# Interface changes in a minibinder against a Bradyrhizobium LprI-like protein

The binder covered a largely helical surface, together with the N-terminal tail, of a lysozyme inhibitor LprI-like N-terminal domain-containing protein from Bradyrhizobium. A 91-residue minibinder met this surface mainly through its first strand, second helix and loops.

Target sequence: MRKPTAKETAAIRDCAARNADDLDAGERQCLFDLVVDPCANSKSSDAGKAVVVECYLVENSIWDALLNENYKSLLETVDDGQTAKARAMQRAWSAYRDTTCQFYDDKIQGSMSVTMHAACVTRESAQRAMPLKFFSRL

Starting binder: DDDKNRLFFLQIGATEIRYDLIAYKDDDGKVILKIEYEDDDGNEIIKKKEIEKDENGKYIITDEVFEFMKENLKGVSDIEQYAKYILLFVN

Here is the predicted structure of the unmutated complex.
């Protein structure tokens, strides 16, 4: 699996920054359109499952890096009591993501479950990165 | 170390510890699963385990490798899915 390019990374990060104050617009404009779709469209229709999954996981790596940067930034702005609550919030979110995305493997038999799980983790990472940025700015 | 022969790379975790999960081919042609993270004191931790092939030459996740993943990806509940990702990219 390849690393994201600098262009792909900049596209997601710039999109997220432009939409920092409108979380609904950020999800609509930044999720999948800038990395997954171009990556998947550059592949033949006969490309293996690994190629499509790679497109999702490349985008996910960008959102995952961003959400953790935003989480670290949040932790730098809070007191000890708020730190405990922020950690609890992130543990709950991680458990939610893991159980929610694992449900595709539990419900769906066959090769589509791997692709749907990859899309799920990418969506959840994006959906978490943006609220964490909002919190860190308060 | 693993950059020129990397087969798979994924960062996992969004809470207290972030893990780099890497599969790569070493100089002997063996596929190595590497877990890398920074602990609470800032120390870089690296754990490695060879991924084995079955009798048909296809890479598999043995029980030993699966336990290695569980032991070294603490707080990660989706180990089975990450094992599937690894196999997708090494085979």
């Amino acid at each position: 699996m390849r690393k994201p390019t600098a262009k792909e990374t900049a596209a997601i990060r710039d999109c997220a920054a432009r939409n920092a104050d409108d979380l609904d617009a950020g999800e609509r404009q930044c999720l999948f359109d800038l990395v997954v779709d171009p990556c998947a469209n550059s592949k033949s229709s006969d490309a293996g499952k690994a190629v499509v999954v790679e497109c999702y996981l490349v985008e996910n790596s960008i959102w995952d890096a961003l959400l953790n940067e935003n989480y670290k930034s949040l932790l730098e702005t809070v007191d000890d009591g708020q730190t405990a609550k922020a950690r609890a919030m992130q543990r709950a979110w991680s458990a939610y993501r893991d159980t929610t995305c694992q449900f595709y493997d539990d419900k769906i038999q066959g090769s589509m479950s791997v692709t749907m799980h990859a899309a799920c983790v990418t969506r959840e990472s994006a959906q978490r990165a943006m609220p964490l940025k909002f919190f860190s700015r308060l | 170390d693993d950059d020129k022969n990397r087969l798979f790379f994924l960062q996992i975790g969004a809470t207290e510890i972030r893990y780099d999960l890497i599969a790569y081919k070493d100089d002997d042609g063996k596929v190595i699963l590497k877990i890398e993270y920074e602990d609470d004191d800032g120390n870089e931790i690296i754990k490695k385990k060879e991924i084995e092939k079955d009798e048909n030459g296809k890479y598999i996740i043995t029980d030993e490798v699966f336990e290695f993943m569980k032991e070294n990806l603490k707080g990660v509940s989706d180990i089975e899915q990450y094992a599937k990702y690894i196999l997708l990219f090494v085979n």

All structures and binding effects here were computed rather than measured, and may be mistaken. Each design was made from, and compared with, the best so far, called the incumbent. Changes always refer to binder residues.

## 1. Q81H

When Q81H was modeled, the complex was about as stable as before. Gln81, in the binder's second helix, had packed against the target's His117. The variant could not be placed with confidence, so the histidine's contacts were unknown, and the starting design remained the incumbent.

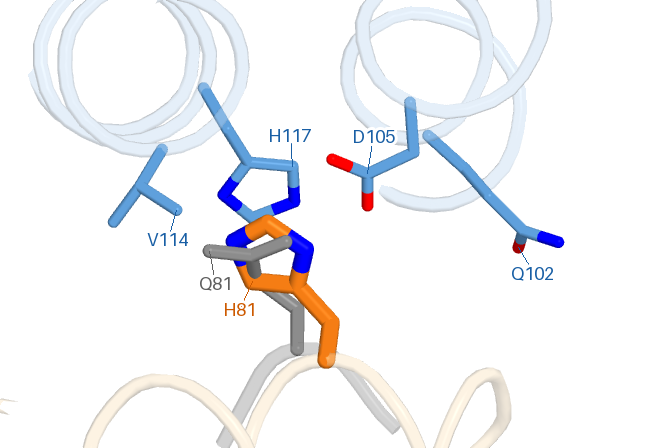
Q81H near target Gln102, Asp105, Val114 and His117, with the old side chain gray, the new one orange and target residues blue. Here and below, any dashes link polar atoms that lie close in one sampled model; the description keeps to bonds found in a majority of the models.

## 2. G13T, E16W and Q81H

In the G13T, E16W and Q81H variant, the binder's predicted hold was stronger. In the first strand, Gly13 had only grazed the target. Thr13 hydrogen-bonded to the target's Asp64, Asn68 and Arg97 and packed against Leu67 and Trp93, a mixed site suited to a side chain with both hydroxyl and methyl groups.

In the following loop, Trp16 exchanged glutamate's salt bridge with the target's Arg91 for packing against Tyr71, Arg87 and Arg91. His81 added contacts with the target's Gln102 and Asp105. Since Q81H alone had been neutral, the gain probably involved one or both of the other changes. All three were carried forward.

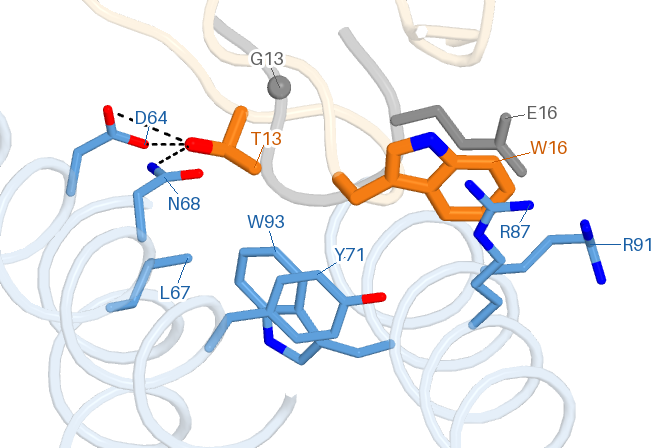
G13T and E16W with target Asp64, Leu67, Asn68, Tyr71, Arg87, Arg91 and Trp93.

## 3. Y82H

With Y82H, predicted affinity fell far below the incumbent's. Tyr82, in the second helix, had only brushed the target's His117 and Val121, and no reliable pose emerged for the variant. Such light contact did not explain the loss, although the tyrosine may have supported the binder's own fold. It was retained.

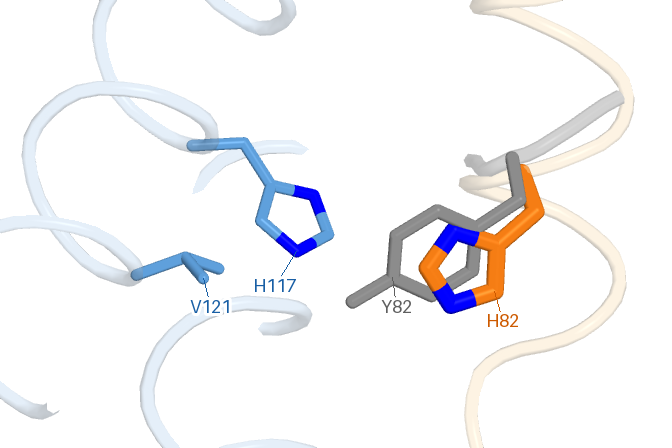
Y82H beside target His117 and Val121.

## 4. Q11P

Predicted binding under Q11P was improved. Gln11, in the first strand, had hardly reached the target's Asn60, Ser61 and Asp64, whereas proline packed against Ser61 and Asp64. Its compact ring may have fitted the helix surface while restraining the binder's backbone. The design became the incumbent despite losing Thr13's backbone hydrogen bond to the target's Asp64.

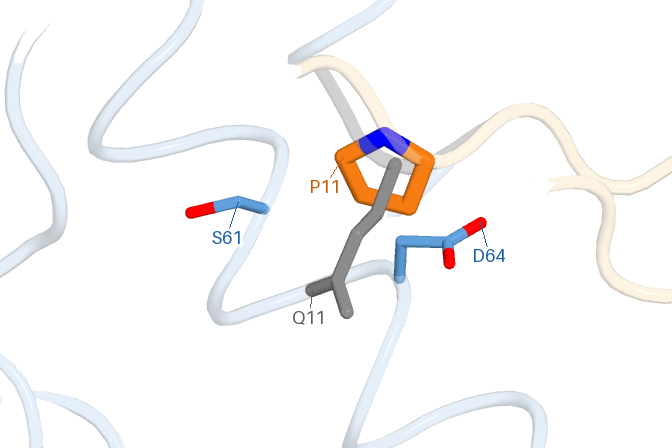
Q11P beside target Ser61 and Asp64.

## 5. F8M

Given F8M, the target was expected to find the binder an essentially unchanged partner. Phe8, in the first strand, had packed against the target's Met1, which the new methionine scarcely met. The binder's Phe9 and Leu10 picked up contacts with the target's tail, perhaps compensating. The change was not kept.

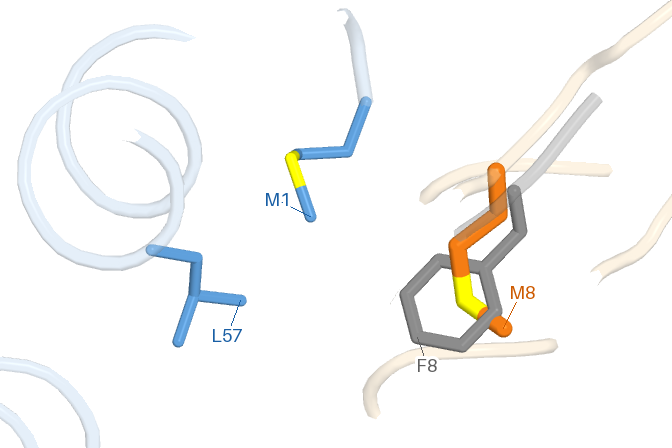
F8M near target Met1 and Leu57.

## 6. A14L and F89Y

When A14L and F89Y were modeled together, the complex was greatly destabilized. Ala14, in the first strand, had lightly touched the target's Ser94 and Arg97, while Phe89, in the second helix, had packed against Met1, Val53 and Glu54. Added bulk at the former or a hydroxyl at the latter could have been responsible, but the pose was too uncertain to tell. Both changes were discarded.

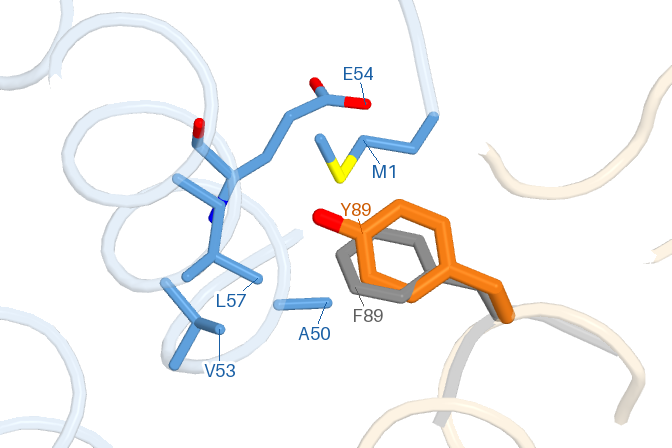
F89Y, with the variant laid onto the earlier design's pose, near target Met1, Ala50, Val53, Glu54 and Leu57.

## 7. F89H

In the F89H variant, the modeled hold was far weaker. Histidine kept phenylalanine's contact with the target's Met1 but lost Val53 and Glu54, and the binder's Leu7 and Phe8 also released Met1. A smaller, more polar ring apparently suited this largely hydrophobic patch poorly, and Phe89 stayed.

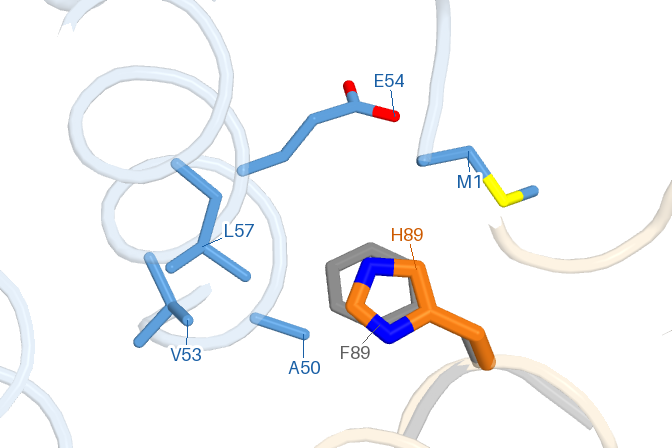
F89H with target Met1, Ala50, Val53, Glu54 and Leu57.

## 8. P11R and R18N

With P11R and R18N, computed affinity was sharply diminished. The pair removed Pro11's packing against the target's Ser61 and Asp64, along with the salt bridge from Arg18, in the second strand, to Asp64. Without a trustworthy pose or separate variants, neither change could be singled out, and neither was adopted.

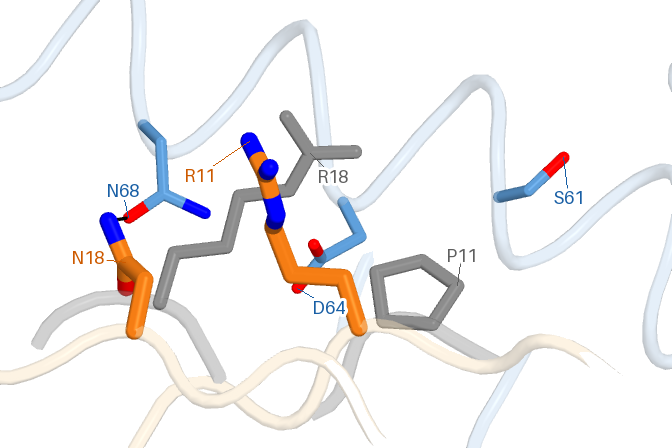
P11R and R18N near target Ser61, Asp64 and Asn68.

## 9. T15Y

Binding under T15Y was predicted to improve. Thr15, in the loop after the first strand, had packed against the target's Arg91 and made a backbone hydrogen bond with Ser94. Tyrosine kept these contacts, adding packing on Ser94 and a backbone hydrogen bond with Gln90, while the binder's Thr13 regained its backbone bond to Asp64. The broad ring may have seated the loop more firmly, and this design became the incumbent.

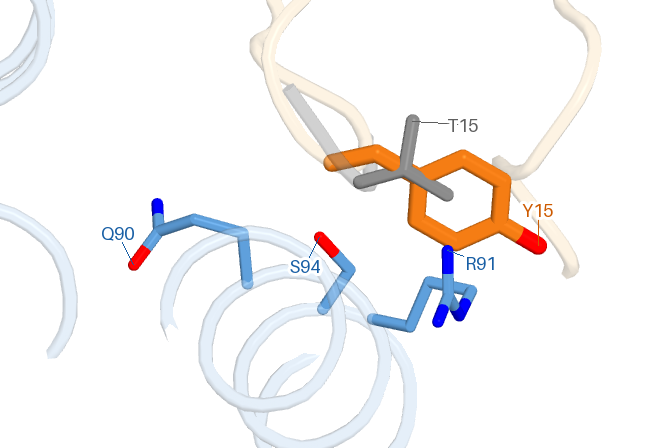
T15Y with target Gln90, Arg91 and Ser94.

## 10. D78N

Given D78N, the target was expected to find the binder a much looser partner. Asp78, in a loop before the second helix, had packed against the target's Asp98 and Gln102 and hydrogen-bonded to His117. Asparagine kept only the Asp98 contact. As the two side chains are similar in size, the loss suggested that His117 preferred a carboxylate, the stronger hydrogen-bond acceptor. Asp78 was retained.

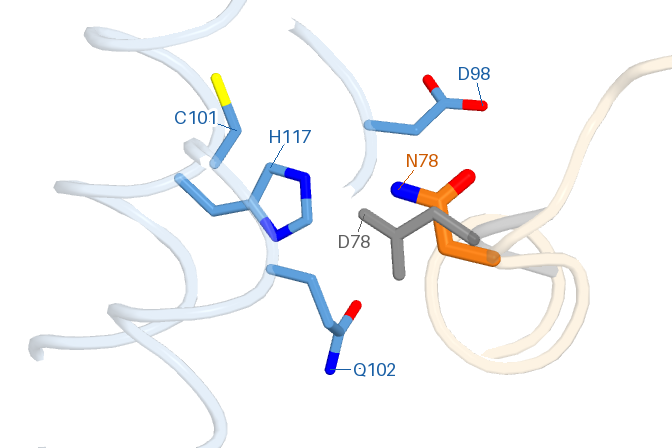
D78N with target Asp98, Cys101, Gln102 and His117.

## 11. A14R

When A14R was modeled, the complex was strongly destabilized. Like alanine, arginine made only glancing contact with the target's Ser94 and Arg97, and the binder's Thr13 lost its backbone bond to Asp64. Together with the earlier leucine variant, this hinted that a larger side chain disturbed the strand's fit, though the contacts showed no direct cause. Ala14 stayed.

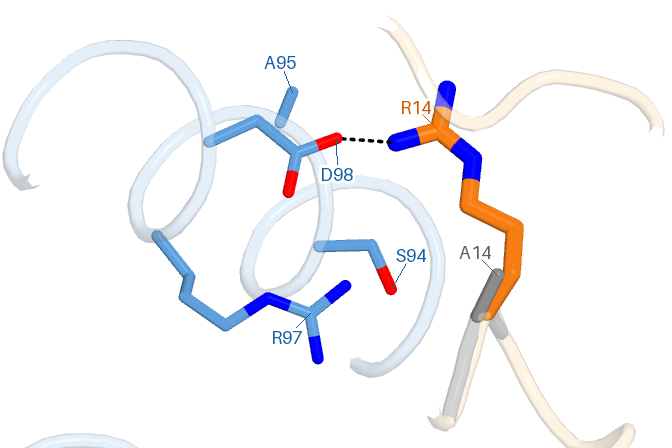
A14R near target Ser94, Ala95, Arg97 and Asp98.

## 12. L10M and R18S

In the L10M and R18S variant, the predicted hold was stronger. Met10, in the first strand, packed against the target's Leu57 as leucine had. Arg18 had by now drifted into marginal contact with the target, whereas the short Ser18 hydrogen-bonded to its Asp64. The binder's Arg6 also gained a hydrogen bond to the backbone of the target's Met1. Both changes entered the incumbent, their contributions unresolved.

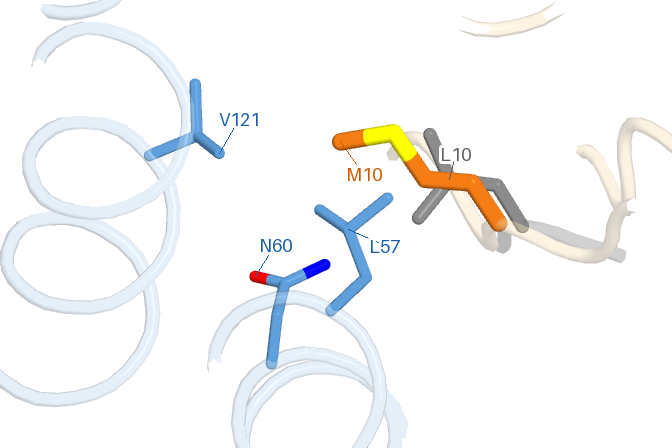
L10M near target Leu57, Asn60 and Val121.

## 13. S77H and Y85S

With S77H and Y85S, predicted affinity dropped steeply. In its loop, His77 preserved serine's hydrogen bonding to the target's Asp98 and added packing. In the second helix, Tyr85 had packed among the target's Val53, Leu57, Val114, His117 and Ala118, whereas serine merely skimmed Val114. Emptying that pocket seemed the likelier cause, although the changes were not separated. Both were dropped.

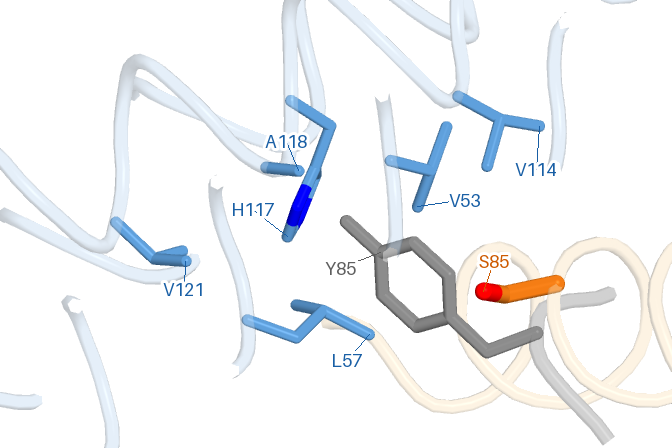
Y85S with target Val53, Leu57, Val114, His117, Ala118 and Val121.

## 14. F8I, P11Y and Y15W

Modeled binding under F8I, P11Y and Y15W was impaired. Ile8 largely lost phenylalanine's contact with the target's Met1. Tyr11 met the target's Ser61 and Asp64 as proline had, but lacked its backbone restraint. Trp15 kept tyrosine's backbone hydrogen bonding but no longer packed against the target's Ser94. Any of these could have contributed, and the incumbent stood.

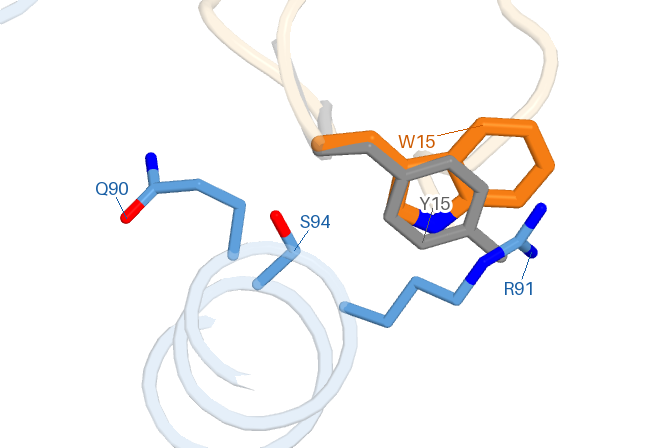
Y15W with target Gln90, Arg91 and Ser94.

## 15. Y85F

Given Y85F, the target was expected to find the binder a far looser partner. Phenylalanine retained most of the packing, but lost contact with the target's Leu57 and could not reproduce tyrosine's hydrogen bonds to His117 and the Ala118 backbone. The binder's Lys84 also lost its salt bridge to the target's Asp105. The hydroxyl therefore appeared to anchor the helix, and Tyr85 was kept.

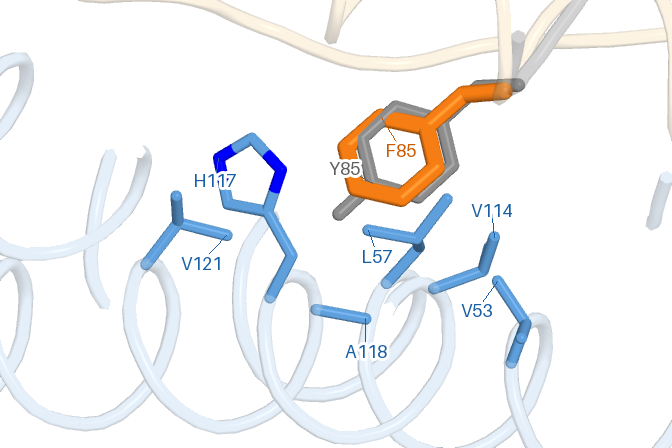
Y85F with target Val53, Leu57, Val114, His117, Ala118 and Val121.

## 16. K74P and H81Q

When K74P and H81Q were modeled together, the complex was stabilized. Neither lysine nor proline at loop position 74 made lasting contact with the target. The restored Gln81 packed against the target's His117 but gave up histidine's contacts with Gln102 and Asp105, so the contacts did not account for the gain. Proline may have stiffened the loop, but it was not tested alone. Both changes were kept.

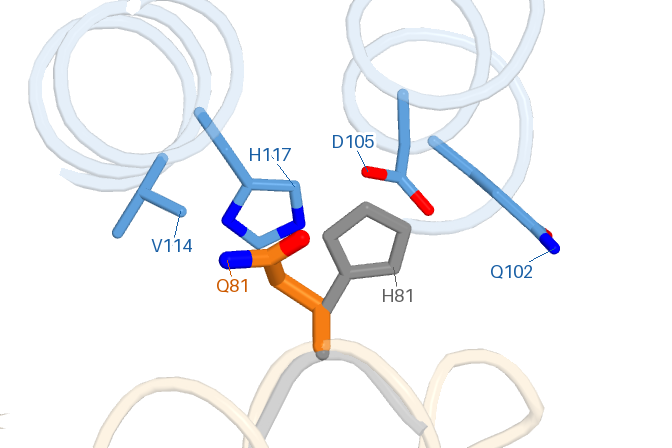
H81Q with target Gln102, Asp105, Val114 and His117.

## What the target wanted from a binder

The last design was the best overall, carrying L10M, Q11P, G13T, T15Y, E16W, R18S and K74P. Its interface was modeled with confidence, and its predicted binding far exceeded that of the starting design.

Final binder: DDDKNRLFFMPITAYWISYDLIAYKDDDGKVILKIEYEDDDGNEIIKKKEIEKDENGKYIITDEVFEFMKENLPGVSDIEQYAKYILLFVN

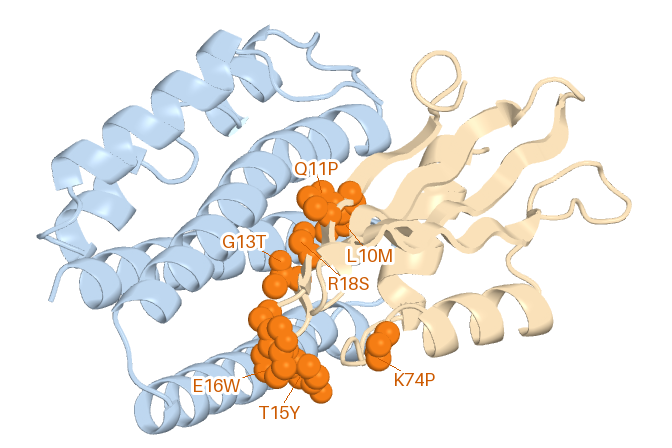
The final complex, with the target pale blue, the binder pale orange and side chains differing from the start as orange spheres.

Around the binder's second helix, the predictions favored the original anchors. Tyr85 supplied both a ring for the target's pocket and a hydroxyl for its His117 and Ala118. Phe89 covered the hydrophobic patch at the target's Met1 and Val53, and Asp78 offered a carboxylate to His117. Position 81 showed no clear preference between glutamine and histidine.

Along the first strand and its loop, the predictions favored a compact Pro11 against the target's Ser61 and Asp64, a small Ala14, and an aromatic Tyr15 over Arg91 and Ser94. Thr13 and Ser18 offered short hydroxyl side chains to the target's Asp64, and Trp16 lay against its Tyr71, Arg87 and Arg91. Like Met10 and Pro74, however, these three were supported only in combination with other changes.

The predictions argued against removing Tyr85's hydroxyl, neutralizing Asp78, making Phe89 more polar or enlarging Ala14. They also disfavored histidine in place of Tyr82, a residue that mattered despite its slight contact with the target.